# Substitutions in a minibinder against AlpA

Target, the putative DNA-binding transcriptional regulator AlpA from Pseudomonadota: MQPNAIPITGFLRQAQLLGNPKAEPPIAGILPIGASTLWRWIADKKFPKPLKLSQRVTAWKCEDIRAWMDAQEAAE

Starting binder, 83 residues: MNNESPAERERRRELALTALDASRQNARDEGKDTLTVKDAIDAVEGVVSAEVMRRIRELLRGLSPSKRISYEEYMAVIERAFQ

This is the structural model for those sequences.
Amino acid sequence: MQPNAIPITGFLRQAQLLGNPKAEPPIAGILPIGASTLWRWIADKKFPKPLKLSQRVTAWKCEDIRAWMDAQEAAE
Amino acid sequence: MNNESPAERERRRELALTALDASRQNARDEGKDTLTVKDAIDAVEGVVSAEVMRRIRELLRGLSPSKRISYEEYMAVIERAFQ
Repeated sequence: MQPNAIPITGFLRQAQLLGNPKAEPPIAGILPIGASTLWRWIADKKFPKPLKLSQRVTAWKCEDIRAWMDAQEAAE
Repeated sequence: MNNESPAERERRRELALTALDASRQNARDEGKDTLTVKDAIDAVEGVVSAEVMRRIRELLRGLSPSKRISYEEYMAVIERAFQ
């Protein structure tokens, strides 16, 4: 069961997807994977690419993450 | 060198830079604008080919995993590794 609900709209940063226990306050992750797995999935086109909202802000649309999760649940 | 198409190689180069930038955001949450060698390697190792990863490790040879260097220095490492 997901520990957090994904918002209907908005954006998520990598720390929100994977967690960051060193953040203040600590951030629990949505996905039970590490950074190397996340980027391998993106490189293999198995996970949505992020958007660059600015030069210093890379994030994923909540809709894209939700669609990915829905696709996993529907898969065989 | 490798069997990737030029377009696929460029795509993976761009993704490697994006992964480093996303990891930099975590470091900024800790009040730093640097990445440890370990965090930089973790960011890119799933994106780049084995040959490119070998070059990256050679360029970073001698640095401890906890050593922090700038995001700009890692960008230069990526550029060199893809040449």

The site includes a target helix bearing Trp39, Ile42 and Ala43, along with strand residues Lys52 and Thr58 and loop residue Arg56. The binder meets it mainly through helix 1, where Leu15, Thr18 and Ala19 lie against the target helix and Asp21 hydrogen bonds to target Thr58. All structures and effects on binding here are computed, and none has been tested experimentally.

## Design 1: L15F+D29Q

Consider L15F+D29Q, which is predicted to bind far worse than the starting design. Binder Leu15 originally rests against target Ile42 and Ala43, while binder Asp29 has no steady partner. The variant cannot be placed reliably on the target. A phenyl ring may be too bulky at position 15, but the two substitutions are not separated.

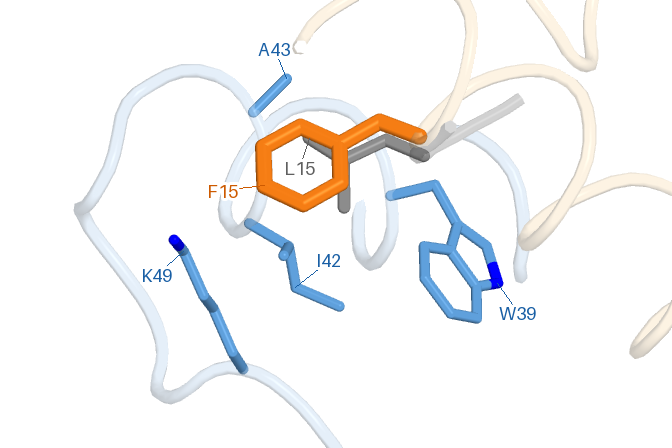
L15F beside target Trp39, Ile42, Ala43 and Lys49, with the old side chain in gray, the new in orange and the target residues in blue. Throughout, dashed lines are the polar contacts of just the one model drawn; the text counts only contacts that most of the models share.

## Design 2: A19R

Should A19R be made, predicted recognition of the target deteriorates. Arginine touches target Trp39 as alanine does, but binder Ala22 loses target Gln14, and binder Arg24 is no longer near target Arg56. Fitting a long, charged side chain beside the indole may displace helix 1.

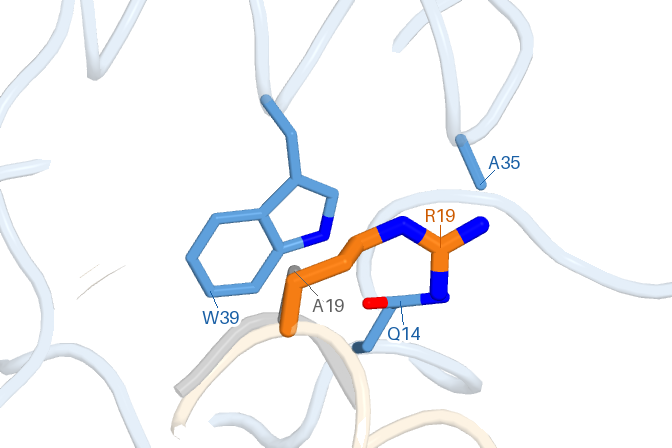
A19R with target Gln14, Ala35 and Trp39.

## Design 3: L15P

Given L15P, the variant is expected to fall far short of the starting design in binding. Where binder Leu15 gives defined packing against target Ile42 and Ala43, proline yields no dependable bound arrangement. It lacks the amide hydrogen needed for helical hydrogen bonding and probably distorts helix 1.

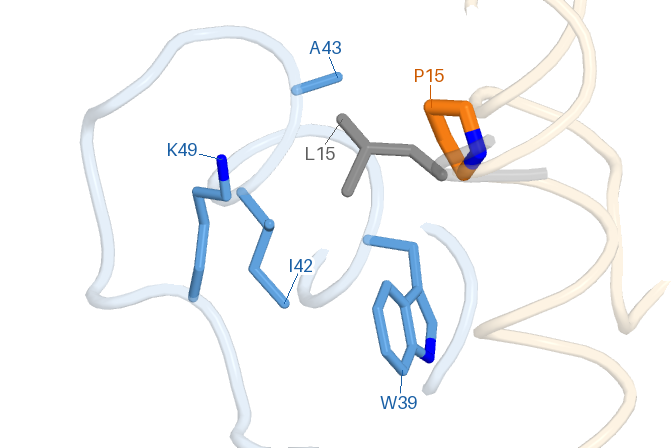
L15P with target Trp39, Ile42, Ala43 and Lys49.

## Design 4: T18M

The T18M variant is compared with the start, and its predicted binding is better. Binder Thr18 touches target Trp39 and Lys52. Methionine keeps both and reaches target Pro50, while binder Leu15 gains target Lys49. The longer, flexible side chain probably fills this space more completely, and methionine also suits a helix better than threonine. T18M is carried forward.

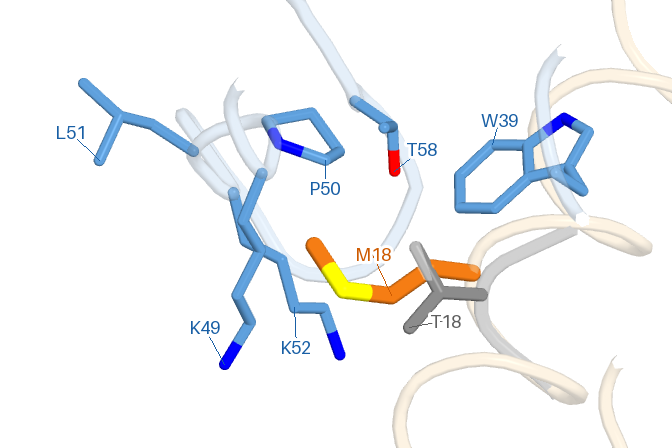
T18M among target Trp39, Lys49, Pro50, Lys52 and Thr58.

## Design 5: M1S+R12F

Consider M1S+R12F, which improves modeled binding over the best design so far. Binder Arg12, salt-bridged to target Asp44 at the start, by now only grazes that residue and Ala43. Phenylalanine settles against target Ala43, and binder Asp21 gains contact with target Arg56 and hydrogen bonds to Thr58. Binder position 1 has no steady contact before or after, though neither substitution is tested alone. Both are carried forward.

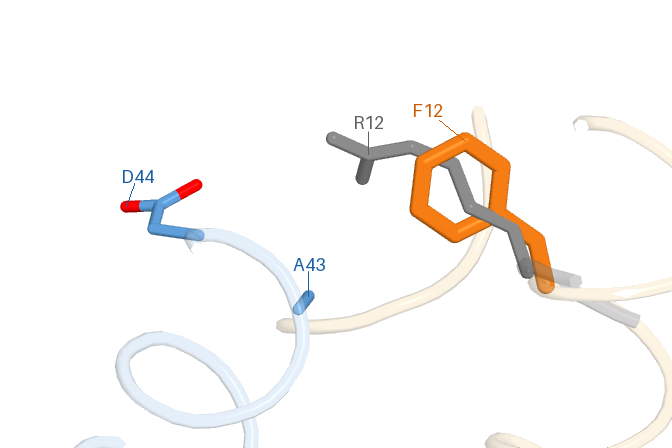
R12F with target Ala43 and Asp44.

## Design 6: A19R

Should A19R be made on this new background, recognition is again expected to deteriorate. Arginine keeps target Trp39 and adds a hydrogen bond to Ser36. Farther along helix 1, however, binder Asn26 and Glu30 lose hydrogen bonds to target Asn20, and binder Asp29 loses its backbone bond to target Glu24. The local gain seems to come at the cost of the helix's overall fit.

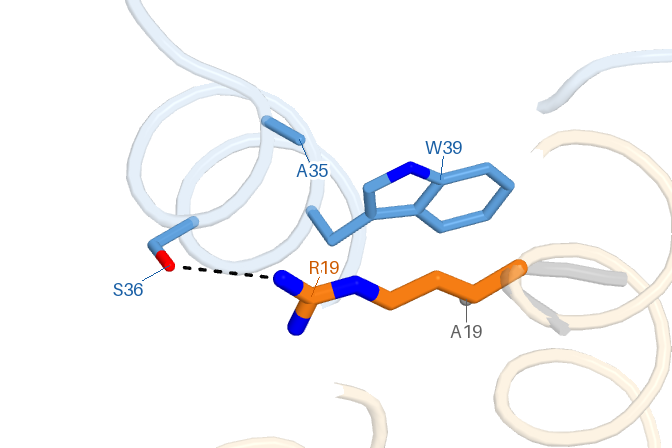
A19R with target Ala35, Ser36 and Trp39.

## Design 7: R24F

Given R24F, the variant is expected to surpass the best design so far in binding. Binder Arg24, on helix 1, holds a positive charge near target Arg56, which phenylalanine only brushes. Salt bridges appear from binder Asp33 to target Arg56 and from binder Asp21 to target Lys52, although hydrogen bonds to the target backbone at Arg56 and Thr58 are lost. Relief of repulsion is a likelier cause than aromatic packing. R24F is carried forward.

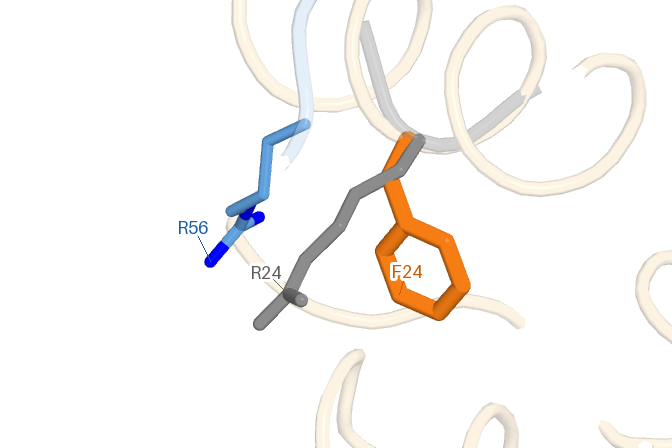
R24F beside target Arg56.

## Design 8: V47I

The V47I variant is set against the best design so far, and its predicted binding is about equivalent. Either side chain reaches from a binder loop to target Trp39, and the extra methylene finds no new partner. Val47 stays.

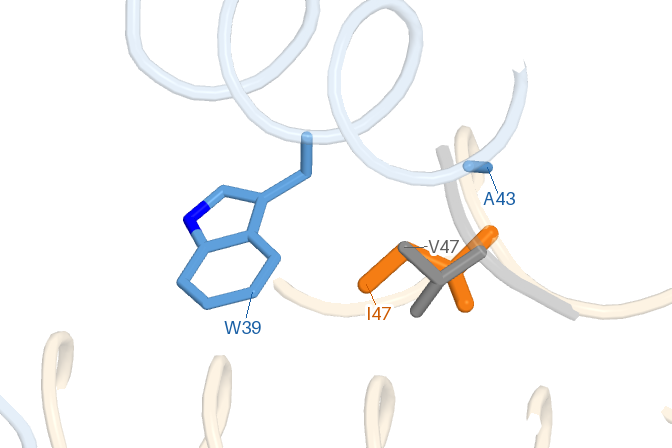
V47I with target Trp39 and Ala43.

## Design 9: R11Y

Consider R11Y, which leaves modeled binding about the same. Binder Arg11, early in helix 1, hydrogen bonds to the backbone of target Ile42 and Ala43 but lies near the positive Lys45. Tyrosine keeps the Ile42 bond and rests against target Lys45 and Lys49. Less repulsion and added packing may offset the lost bond. Arg11 stays.

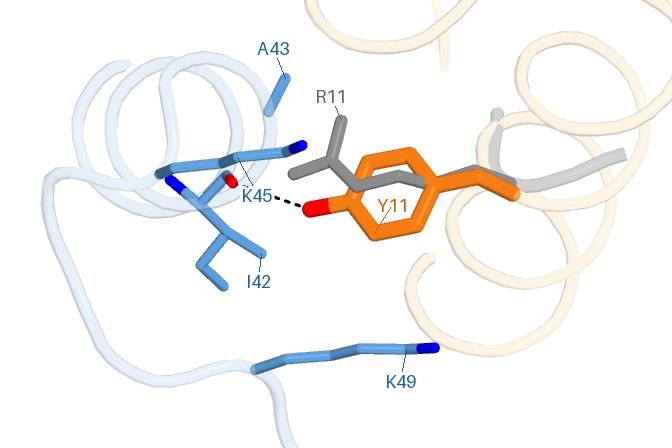
R11Y with target Ile42, Ala43, Lys45 and Lys49.

## Design 10: R28L

Should R28L be made, recognition is predicted to continue largely unaltered. Binder Arg28, late in helix 1, is another positive charge near target Arg56. Leucine removes the charge but scarcely reaches that residue, which suggests that this repulsion costs little. Arg28 stays.

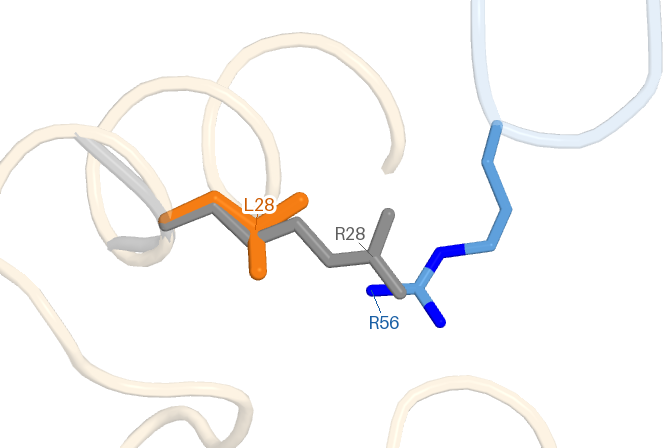
R28L beside target Arg56.

## Design 11: Q25I+D29F

Given Q25I+D29F, binding is expected to fall far short of the best design so far. Binder Asp29 now has a salt bridge to target Arg13 and a backbone hydrogen bond to Glu24. Phenylalanine gives up both and lies against target Ala15, Ala23 and Ile27. Binder position 25 makes only glancing contacts either way, while binder Asp21 loses target Thr58. The lost polar contacts may explain the drop, but either substitution could contribute. Neither is kept.

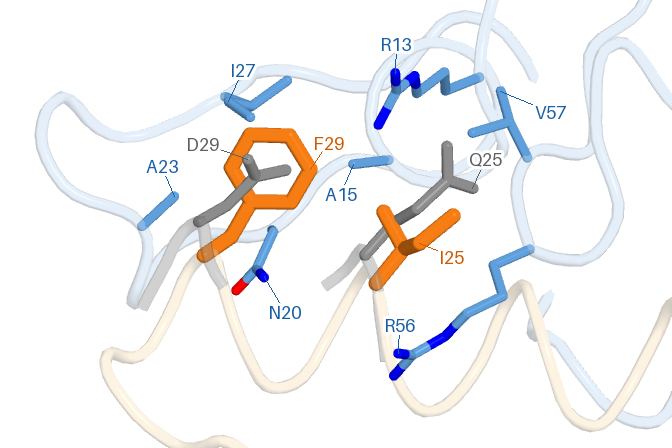
Q25I+D29F with target Arg13, Ala15, Ala23, Ile27 and Arg56.

## Design 12: R28E

The R28E variant is weighed against the best design so far, and its computed binding is about equal. Glutamate turns the repulsion with target Arg56 into a salt bridge, but binder Asp33 loses its own bridge to that residue. One pairing apparently just replaces another, and R28E is not kept.

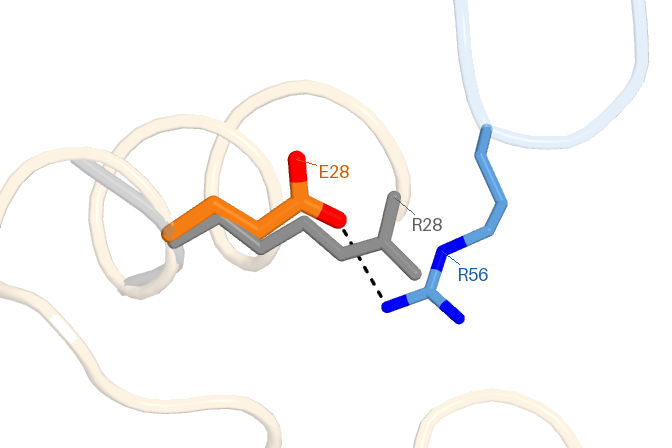
R28E beside target Arg56.

## Design 13: F12R+A19R

Consider F12R+A19R, which is predicted to leave binding roughly unchanged. Binder Arg12 only skims target Ala43, where phenylalanine sits closely. Binder Arg19 keeps target Trp39, binder Val47 loses it, and binder Asp21 gains target Val57. These contacts do not explain why the pair is tolerated when A19R alone fares worse on earlier backgrounds. Neither is kept.

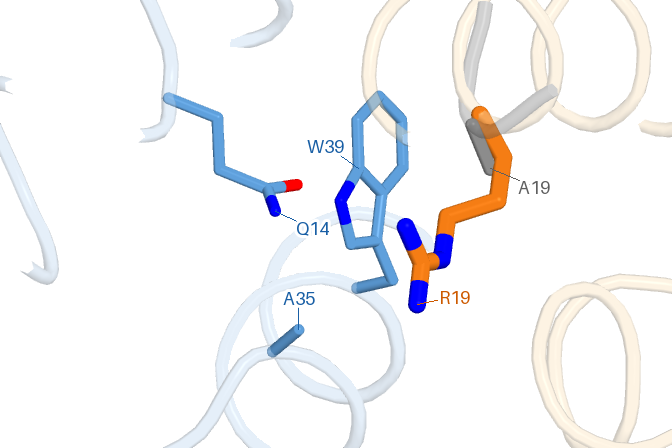
A19R with target Gln14, Ala35 and Trp39.

## Design 14: E14R+M18W

Should E14R+M18W be made, modeled recognition deteriorates sharply. On helix 1, binder Glu14 forms a salt bridge with target Lys49, whereas arginine finds no steady partner. Tryptophan keeps most contacts of binder Met18 but loses target Thr58, as does binder Asp21. Charge reversal and crowding are both plausible causes, and their shares are unknown. The pair is dropped.

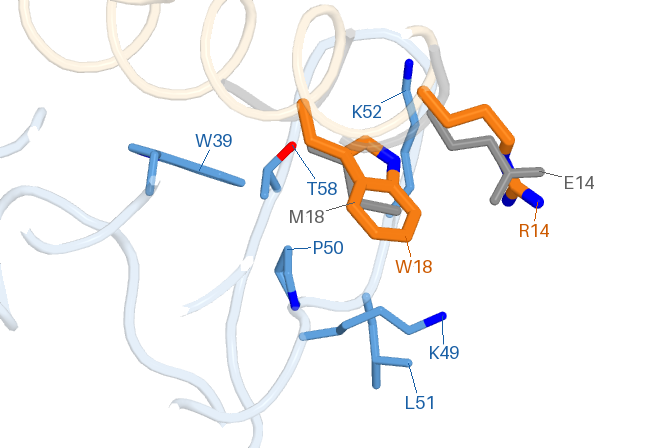
E14R+M18W with target Trp39, Lys49, Pro50, Lys52 and Thr58.

## Design 15: D21E

Given D21E, the variant is expected to bind less well than the best design so far. Glutamate preserves the salt bridge to target Lys52 and the hydrogen bond to Thr58, but loses aspartate's close fit against Arg56 and Thr58. Binder Met18, Asp33 and Tyr71 also lose their respective contacts with target Thr58, Arg56 and Gln55. The extra methylene may hold the surfaces apart. Asp21 stays.

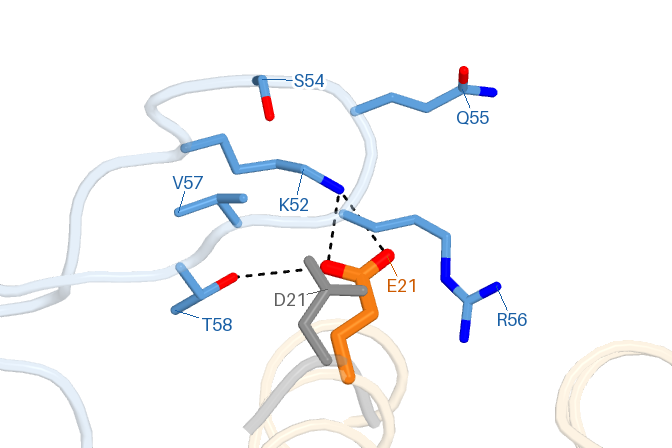
D21E with target Lys52, Gln55, Arg56 and Thr58.

## Design 16: F12P

The F12P variant is compared with the best design so far, and its predicted binding is similar. Proline loses the contact with target Ala43, and binder Met18 loses target Lys49. Position 12 lies nearer the start of helix 1 than position 15, which may make proline easier to accommodate. Phe12 stays.

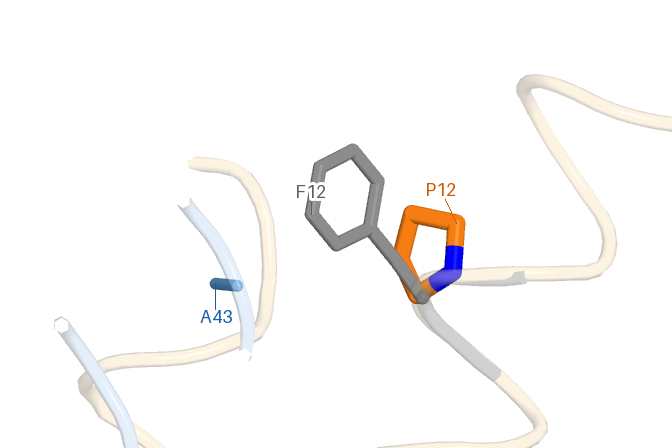
F12P beside target Ala43.

## Design 17: D21E+R28E

Consider D21E+R28E, which worsens predicted binding. Binder Glu21 keeps target Lys52 and Arg56 but loses Thr58, and binder Glu28 finds no steady partner. Binder Asp33 and Tyr71 again lose target Arg56 and Gln55, respectively. Since R28E alone is neutral and D21E alone is unfavorable, D21E is the likely cause. Neither is kept.

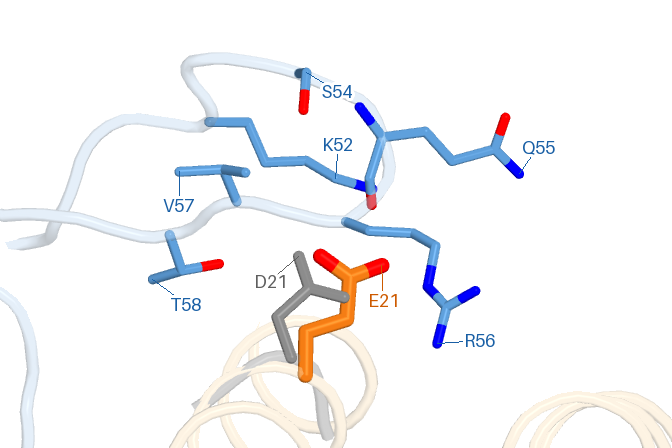
D21E with target Lys52, Gln55, Arg56 and Thr58.

## Design 18: R28I

Should R28I be made, recognition is expected to stay much the same. Like leucine, isoleucine removes the positive charge near target Arg56 while making only slight contact, so the position seems to contribute little. Arg28 stays.

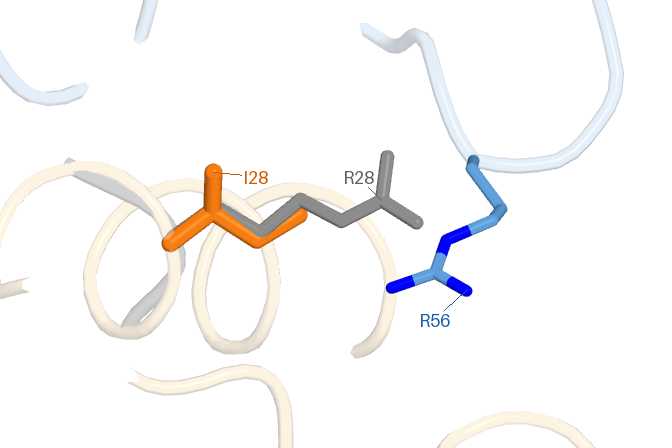
R28I beside target Arg56.

## Design 19: F12L

Given F12L, the variant is expected to roughly equal the best design so far in binding. Leucine touches target Ala43 more lightly than phenylalanine, and binder Arg11 loses its hydrogen bond to the backbone of target Ile42. The aromatic ring appears dispensable on this background. Phe12 stays.

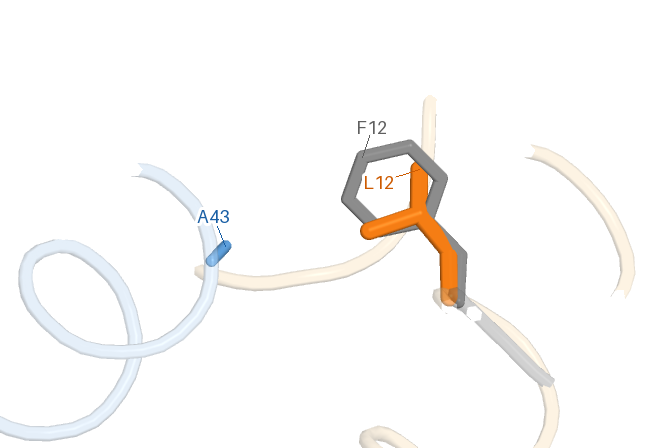
F12L beside target Ala43.

## M1S+R12F+T18M+R24F

The best design overall carries M1S+R12F+T18M+R24F. It is predicted to bind far better than the start, with a confidently modeled interface.

Final binder: SNNESPAERERFRELALMALDASFQNARDEGKDTLTVKDAIDAVEGVVSAEVMRRIRELLRGLSPSKRISYEEYMAVIERAFQ

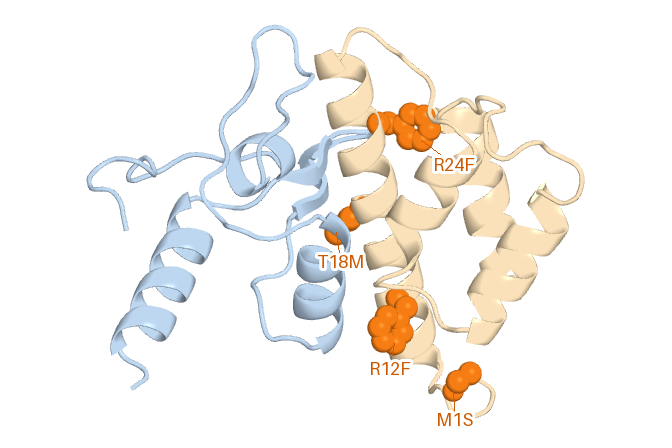
The whole final complex, with the target in pale blue, the binder in pale orange and the side chains changed by M1S+R12F+T18M+R24F as orange spheres.

## What AlpA wants from a binder

The predictions favor a helix with a closely fitted nonpolar face against target Trp39, Ile42, Ala43 and Pro50. On the binder, this means leucine at 15, flexible methionine at 18 and a small alanine at 19, supported by valine or isoleucine at loop position 47.

Around that face, they favor acidic residues that meet the target's positive charges. Binder Asp21 pairs with target Lys52 and hydrogen bonds to Thr58, and its short side chain is preferred to glutamate. Binder Glu14, Asp29 and Asp33 pair with target Lys49, Arg13 and Arg56, respectively, though their individual worth is untested. At binder position 24, near target Arg56, uncharged phenylalanine is preferred to arginine. Binder positions 11, 12 and 28 tolerate the alternatives tried on the final background.

The predictions argue against proline at binder position 15, glutamate at 21 and, as a lone substitution, arginine at 19. Large aromatics at 15, 18 and 29 also call for caution, although each fares badly alongside a second substitution that may share the blame. A new hydrogen bond or salt bridge brings no predicted gain here when it merely replaces another or loosens the rest of the interface.